Engineer: The target is a bacterioferritin from Bacillales: MDAKQALIDGLNEDLAYELSAINQYIYNAAVVSGLARLTLRNLFAKEAQDEMGHAQYLAEKIAALGGEPVVQPKPFSHSRNVKEMLEATIQAEIDTIDRYTERLEQADAVQDIELKTRLEDIIADETKHKEEMLRLLEDPRL

The starting nanobody, numbered sequentially like the target, is: QVQLVESGGGLVQAGGSLRLSCAASGSILSSSSSGWYRQAPGKQRELVAAIGRRGSTHYADSVKGRFTLSRDNAKNTVYLQMNSLKPEDTAVYYCNVFNGENYWGQGTQVTVSS

The two are predicted to dock like this:
């Protein structure tokens, strides 16, 4: 498999996970309840919008590279328990940061500077989101 | 279908060490994040440590500097090295693997005596 095809395959894996994250955040925003809803509903809704932007970018980039963007999201688990929502989000963000770090190396291998720059921005945003979720998880009331 | 098997739990004196292992079926760890959670009697489950597919890590504040999470993709196994154990570390420890779906092991008991 050449470097360009490996990049396309990796971007499609990333796209499948972005589509899954959109659905997960929509679900979480809809079902989060209790006092946690006052703060977390809008957080989850905003995260869904951010992931939609990532998915749009990835799909367009895959097509521009001559690939076929995937249409099926990665299957995911879901929960109505707020603590489980936050735990799953943290696990997803840790995985996402590592996937995009590998993608960044692949983008560099084909000398795609625009993609490299965009991936660095996404990694920075996901790292900040992970750190915020970890701080929320410290709330003993959850 | 993913199977996770924890091992390495047991009874240890305060200040001691244990190494937990979580063996996953297949080669799922190279494409997943994973981690360890624990649940003490009468408490909710809490995240202890997590590791991404490329080795990025997070540790709960209560275990930072004492616990080290690592992974061996060739053996499809995640390890939790627990040093300087305290009685409050007593819990059932559960392995978790995430690839969009969440998979859980059966748990292994860790008991730290004073």
């Amino acid at each position: 498999m050449d470097a360009k095809q490996a990049l396309i395959d990796g971007l499609n894996e990333d796209l499948a996970y972005e589509l899954s994250a959109i659905n997960q955040y929509i679900y979480n925003a809809a079902v989060v309840s209790g006092l946690a809803r006052l703060t977390l509903r809008n957080l989850f809704a905003k995260e869904a919008q951010d992931e939609m932007g990532h998915a749009q970018y990835l799909a367009e980039k895959i097509a521009a590279l001559g690939g076929e963007p995937v249409v099926q999201p990665k299957p995911f688990s879901h929960s109505r328990n707020v603590k489980e929502m936050l735990e799953a989000t943290i696990q997803a963000e840790i995985d996402t940061i590592d996937r995009y770090t590998e993608r960044l190396e692949q983008a560099d291998a084909v000398q795609d500077i625009e993609l490299k720059t965009r991936l660095e921005d996404i990694i920075a945003d996901e790292t900040k989101h992970k750190e915020e979720m970890l701080r929320l998880l410290e709330d003993p009331r959850l | 279908q993913v199977q996770l098997v924890e091992s390495g739990g047991g009874l240890v004196q305060a200040g001691g060490s244990l190494r937990l292992s979580c063996a996953a079926s297949g080669s799922i760890l190279s494409s997943s994040s994973s981690g360890w959670y624990r649940q003490a009697p009468g408490k909710q489950r809490e995240l202890v440590a997590a590791i991404g597919r490329r080795g990025s890590t997070h540790y709960a504040d209560s275990v930072k500097g004492r616990f080290t999470l690592s992974r061996d993709n060739a053996k499809n196994t995640v390890y939790l090295q627990m040093n300087s154990l305290k009685p409050e570390d007593t819990a059932v420890y559960y392995c978790n693997v995430f690839n969009g779906e969440n998979y859980w092991g059966q748990g292994t008991q860790v008991t730290v005596s004073s």

Analyst: All structures and binding outcomes here are predictions from modeled interfaces, not measurements.

Engineer: Take S33E, in the binder's CDR1. The serine hydrogen-bonds to the target's Q91, including its backbone, and rests against D95. What does glutamate do?

Analyst: It ranks far below the starting design, our baseline, and yields no reliable pose. A longer, negative side chain probably crowds this spot and repels D95.

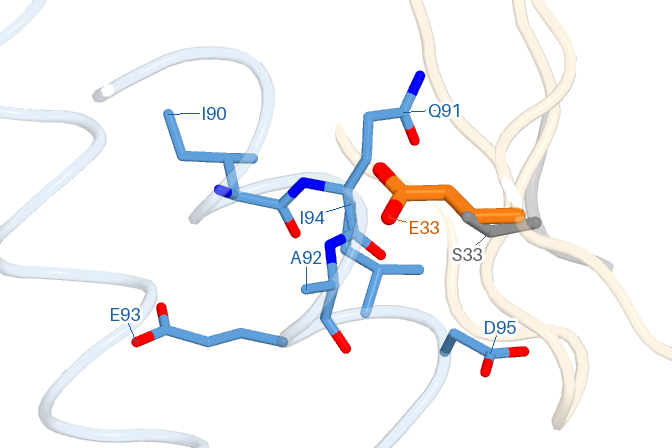
S33E laid onto the baseline pose near target Q91 and D95, with the old side chain gray, the new one orange and target residues blue. These views use one predicted model apiece and draw its polar contacts as dashes; some don't hold up in repeat predictions, and the text doesn't count them.

Engineer: What about R54L in CDR2? The arginine lies against target D98 and E102, forms a salt bridge with E105, and hydrogen-bonds to D98 through its backbone.

Analyst: Computed binding drops sharply, and the complex cannot be placed with confidence. Leucine likely suits this acidic patch poorly, having no charge to offer.

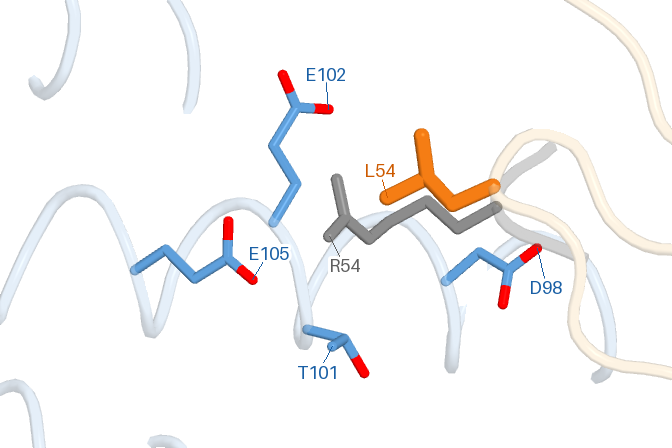
R54L beside target D98, E102 and E105.

Engineer: Next door is R53I. This arginine pairs with target E13 and D95, makes a backbone hydrogen bond to D98, and touches the like-charged R99.

Analyst: The mutant ranks much lower, with no trustworthy pose. Losing the salt bridges presumably costs more than escaping R99's repulsion gains.

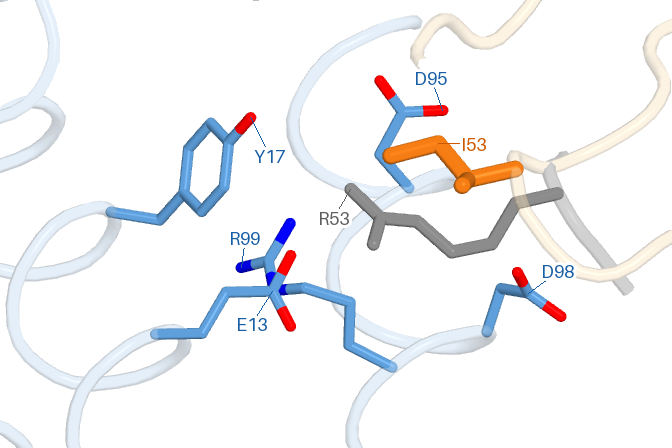
R53I among target E13, D95, D98 and R99.

Engineer: And G52S, where the CDR2 glycine only grazes target I94 and D98?

Analyst: It is predicted to be very harmful, and no dependable pose emerges. Those faint contacts explain little, though the loop may need glycine's small size or backbone flexibility.

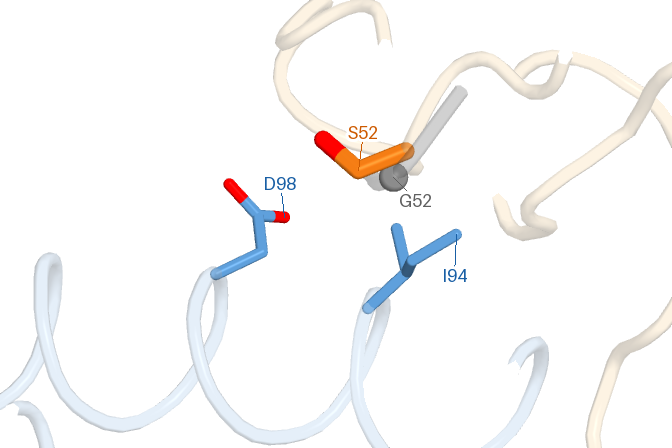
G52S near target I94 and D98.

Engineer: How does R54K fare, replacing the arginine that reaches target E105?

Analyst: It ranks about level, so the baseline keeps arginine. Lysine retains the backbone bond to D98, still lies against D98 and E102, and forms its salt bridge with E102 instead. A long, positive side chain seems to serve with either glutamate as partner.

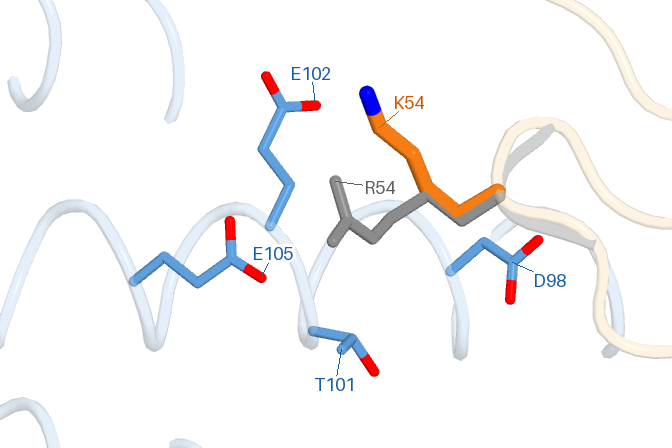
R54K alongside target D98, E102 and E105.

Engineer: A50D changes a CDR2 alanine that lightly brushes target Q91 and I94. What happens?

Analyst: Computed binding falls steeply, leaving no credible pose. Aspartate may be forced to bury its charge beside the hydrophobic I94, shedding water without gaining a positive partner.

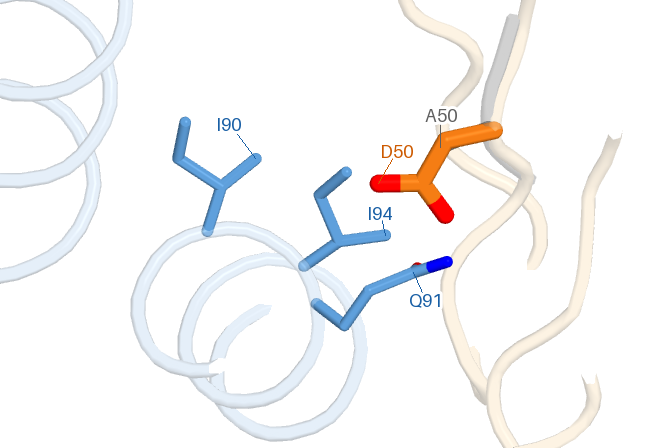
A50D laid onto the baseline pose by target I90, Q91 and I94.

Engineer: Suppose R54S puts serine where arginine spans target D98, E102 and E105.

Analyst: That is predicted to bind far more weakly, and its placement is uncertain. Serine is polar but short and neutral, so polarity alone apparently cannot replace a charge that reaches the glutamates.

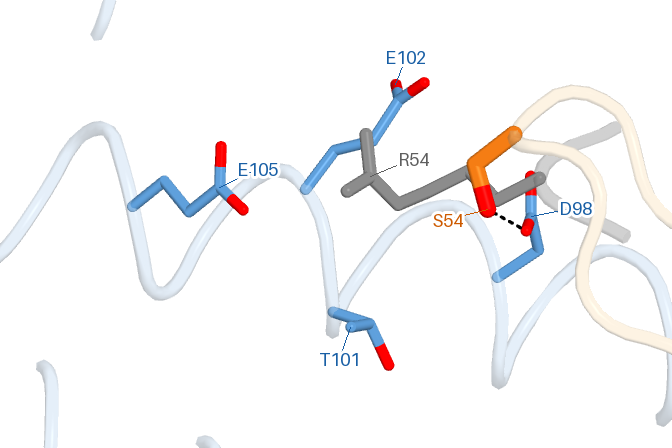
R54S with target D98, E102 and E105.

Engineer: What does R53K do to the arginine bridging target E13 and D95?

Analyst: It ranks far lower and gives no convincing pose. Unlike position 54, this site seems to need more than positive charge. Arginine's broad guanidinium group can probably engage both acids in a way lysine's single amino group cannot.

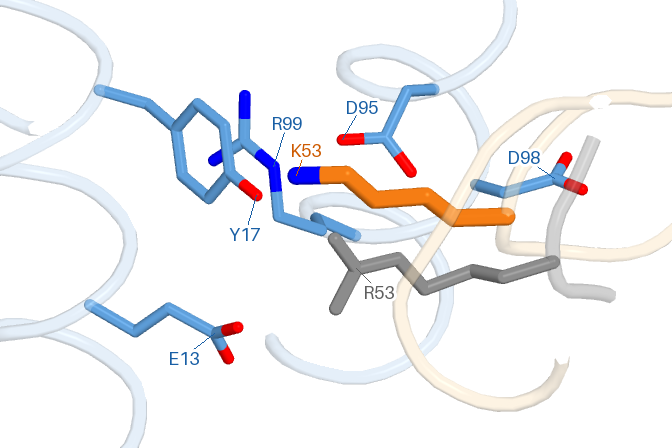
R53K laid onto the baseline pose among target E13, D95, D98 and R99.

Engineer: Consider H58Y, in CDR2. The histidine rests on target L134.

Analyst: Computed binding goes up, and H58Y joins the baseline. Tyrosine contacts the target's I90 and I94 as well as L134, so its larger ring likely covers this hydrophobic patch better.

The binder's framework also engages: Q44 hydrogen-bonds to target N81, E46 forms a salt bridge with K83, and the L47 backbone bonds to E87. Meanwhile, binder S33 loses its bond to the Q91 backbone, Y37 leaves target E87, and E101 leaves target F76.

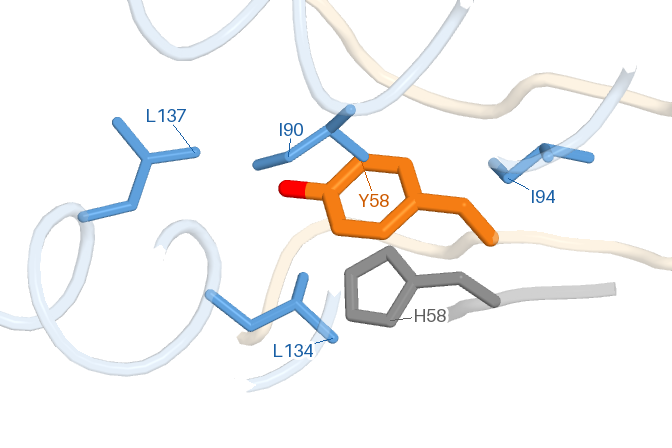
H58Y facing target I90, I94 and L134.

Engineer: Y58F removes the hydroxyl from that tyrosine, which sits on target I90, I94 and L134. Does it matter?

Analyst: The mutant ranks lower. Phenylalanine keeps only L134, and the framework links to target N81 and K83 disappear, although some starting contacts return. The hydroxyl may help seat the ring, but it has no modeled hydrogen bond to explain the difference.

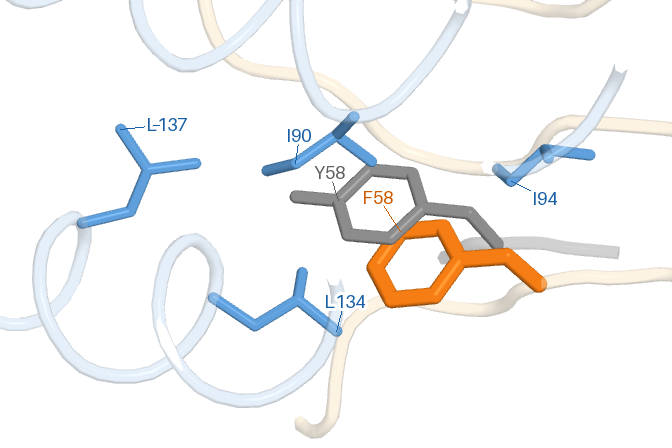
Y58F near target I90, I94 and L134.

Engineer: What about S56T? This CDR2 serine hydrogen-bonds to target D98 through both side chain and backbone.

Analyst: It is predicted to bind more tightly, making S56T/H58Y the baseline. Threonine preserves those bonds and also touches target I94, plausibly adding hydrophobic contact through its methyl group at little polar cost. Binder Y37 and L47 settle against target Q91, and F98 against A88, while S33 slips off D95.

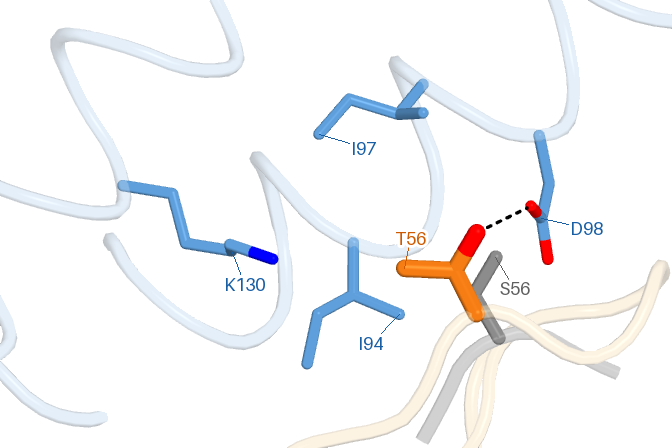
S56T beside target I94 and D98.

Engineer: In this baseline, Y58 lies against target I90 and L134. How does Y58N compare?

Analyst: It is predicted to be strongly harmful. Asparagine merely skims target K130. Binder S33 gains a hydrogen bond to D95, but the framework bonds to N81, K83 and E87 go. A small polar residue probably leaves the hydrophobic patch uncovered.

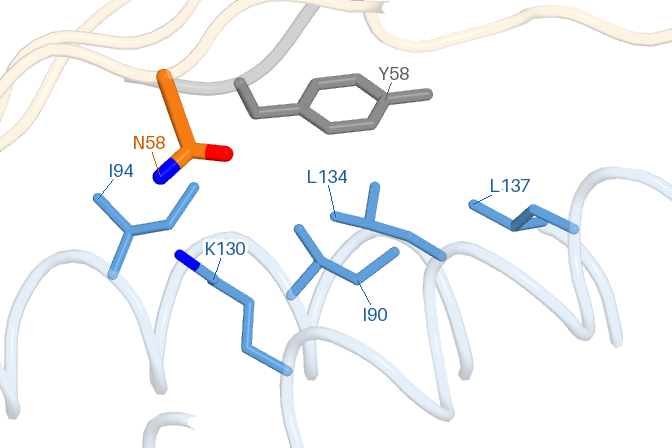
Y58N with target I90, K130 and L134.

Engineer: And R54N, at the arginine paired with target E105?

Analyst: Computed binding goes down, though less than with leucine or serine in the earlier baseline. Asparagine keeps the backbone bond and contact with D98 but reaches neither E102 nor E105. That again suggests length and positive charge matter.

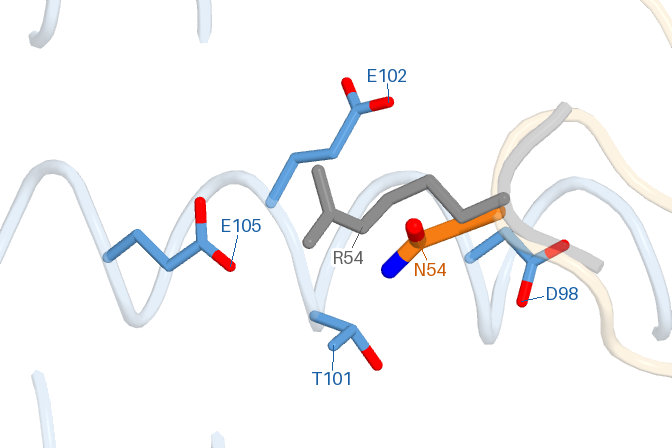
R54N near target D98, E102 and E105.

Engineer: Y58V puts a small hydrophobic residue in place of the ring on target I90 and L134. What follows?

Analyst: It ranks well below the baseline. Valine scarcely reaches target K130, and the framework bonds seen with tyrosine are lost, despite a new salt bridge from binder R45 to target E87. Valine looks too short to cover the patch.

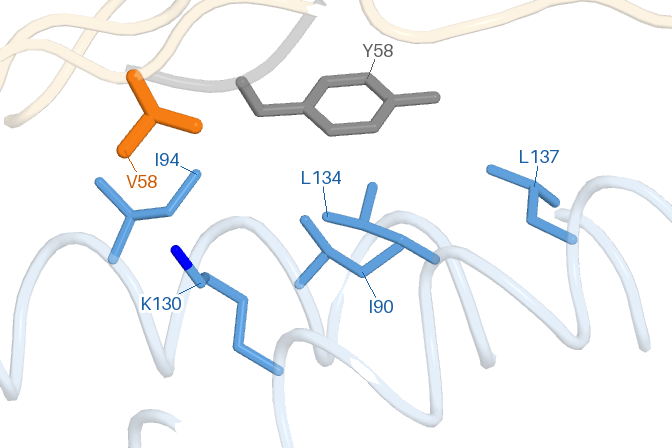
Y58V among target I90, K130 and L134.

Engineer: What of S33T? The serine now makes only glancing contact with target Q91 and D95.

Analyst: It is predicted to be harmless but no real help, so serine stays. Threonine leans on Q91 and hydrogen-bonds to its backbone. The site appears to tolerate small, neutral side chains, and an added bond need not raise the ranking.

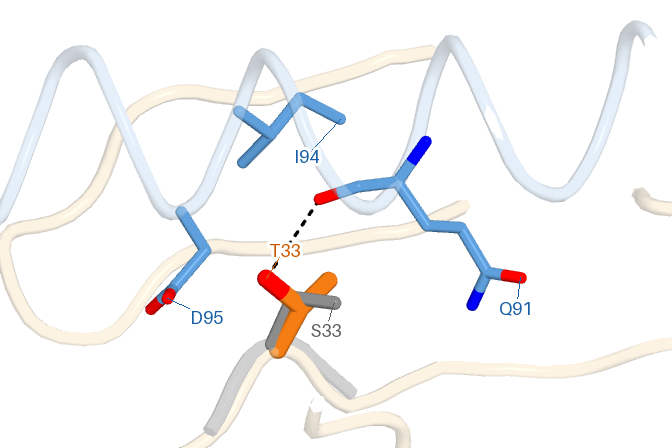
S33T next to target Q91 and D95.

Engineer: With Y58L, leucine replaces the tyrosine touching target I90 and L134. What is the prediction?

Analyst: Much weaker binding. Leucine contacts I94 and L134 but misses I90. Binder E46 loses its salt bridge with K83, T56 leaves I94, and L47 leaves Q91. Hydrophobicity alone seems insufficient, and tyrosine's shape may support the neighboring contacts.

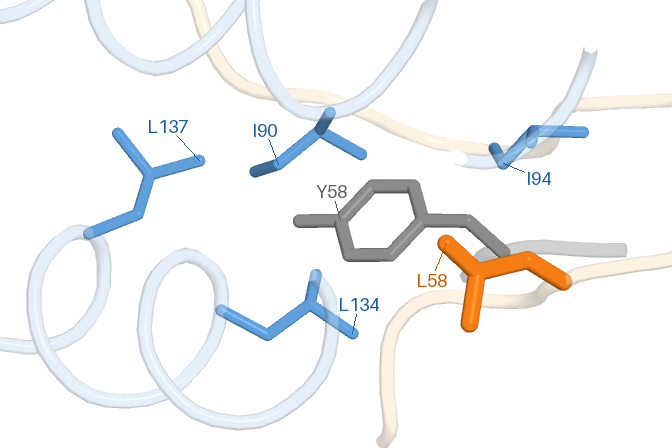
Y58L by target I90, I94 and L134.

Engineer: How about A50Y, at the alanine that is just within reach of target Q91 and I94?

Analyst: It ranks lower. Tyrosine presses against both and hydrogen-bonds to Q91, and binder S33 gains a bond to D95. However, binder Y37 and L47 no longer nestle against Q91, and F98 leaves A88. The bulky ring probably makes its contacts at its neighbors' expense.

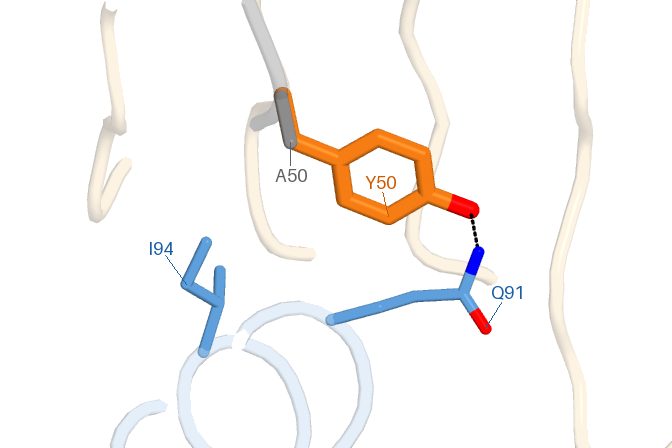
A50Y beside target Q91 and I94.

Engineer: And Y58R, exchanging the ring on target I90 and L134 for arginine?

Analyst: Computed binding plunges, with no reliable pose. A positive charge is likely unwelcome on this hydrophobic patch, especially near the target's K130.

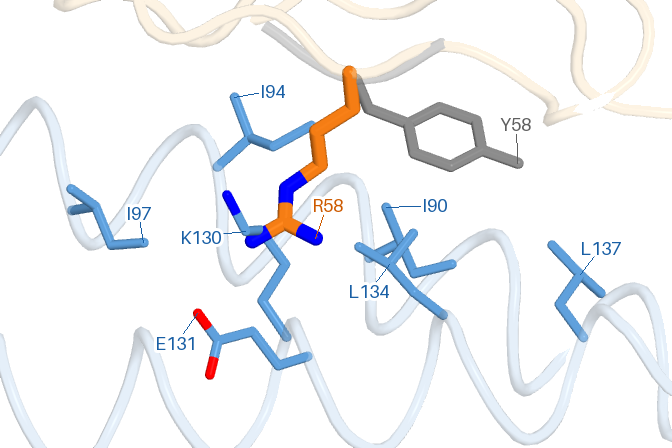
Y58R laid onto the baseline pose near target I90, I94, K130 and L134.

Engineer: Which design comes out best overall?

Analyst: S56T/H58Y ranks far above the start and has a confidently predicted interface. Its sequence is: QVQLVESGGGLVQAGGSLRLSCAASGSILSSSSSGWYRQAPGKQRELVAAIGRRGTTYYADSVKGRFTLSRDNAKNTVYLQMNSLKPEDTAVYYCNVFNGENYWGQGTQVTVSS

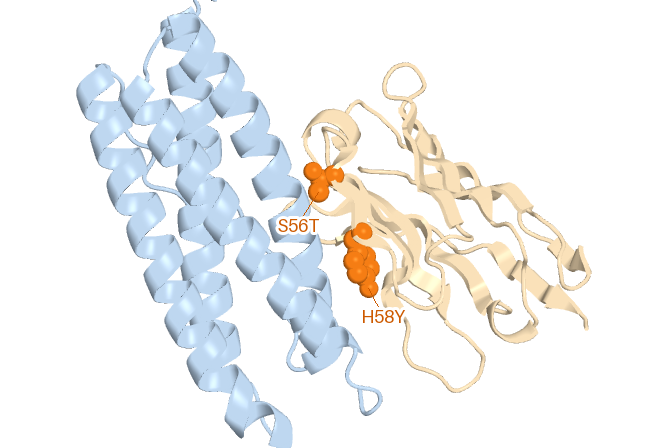
The whole final complex, with the target pale blue, the binder pale orange, and the changed side chains T56 and Y58 as orange spheres.

Engineer: So what does this target want from a binder?

Analyst: The predictions favor a CDR2 that matches acidic and hydrophobic patches on the target's helices. They prefer arginine at binder position 53, bridging target E13 and D95, and arginine or lysine at 54, reaching E105 or E102. Threonine suits 56, bonding to D98 while touching I94, and tyrosine suits 58, covering I90 and L134. The binder's backbone from 53 to 56 also hydrogen-bonds to D98.

Around this core, the binder's framework meets target N81, K83, E87 and Q91, while CDR3 contacts the P75 to S77 loop and A88, Q91 and A92. No mutant tests those binder residues directly.

The predictions also favor staying small nearby, with glycine at 52, alanine at 50, and serine or threonine at 33. They argue against acids at 33 or 50, bulk at 50, losing the positive charge at 54, and replacing R53 or Y58, even with a close chemical relative.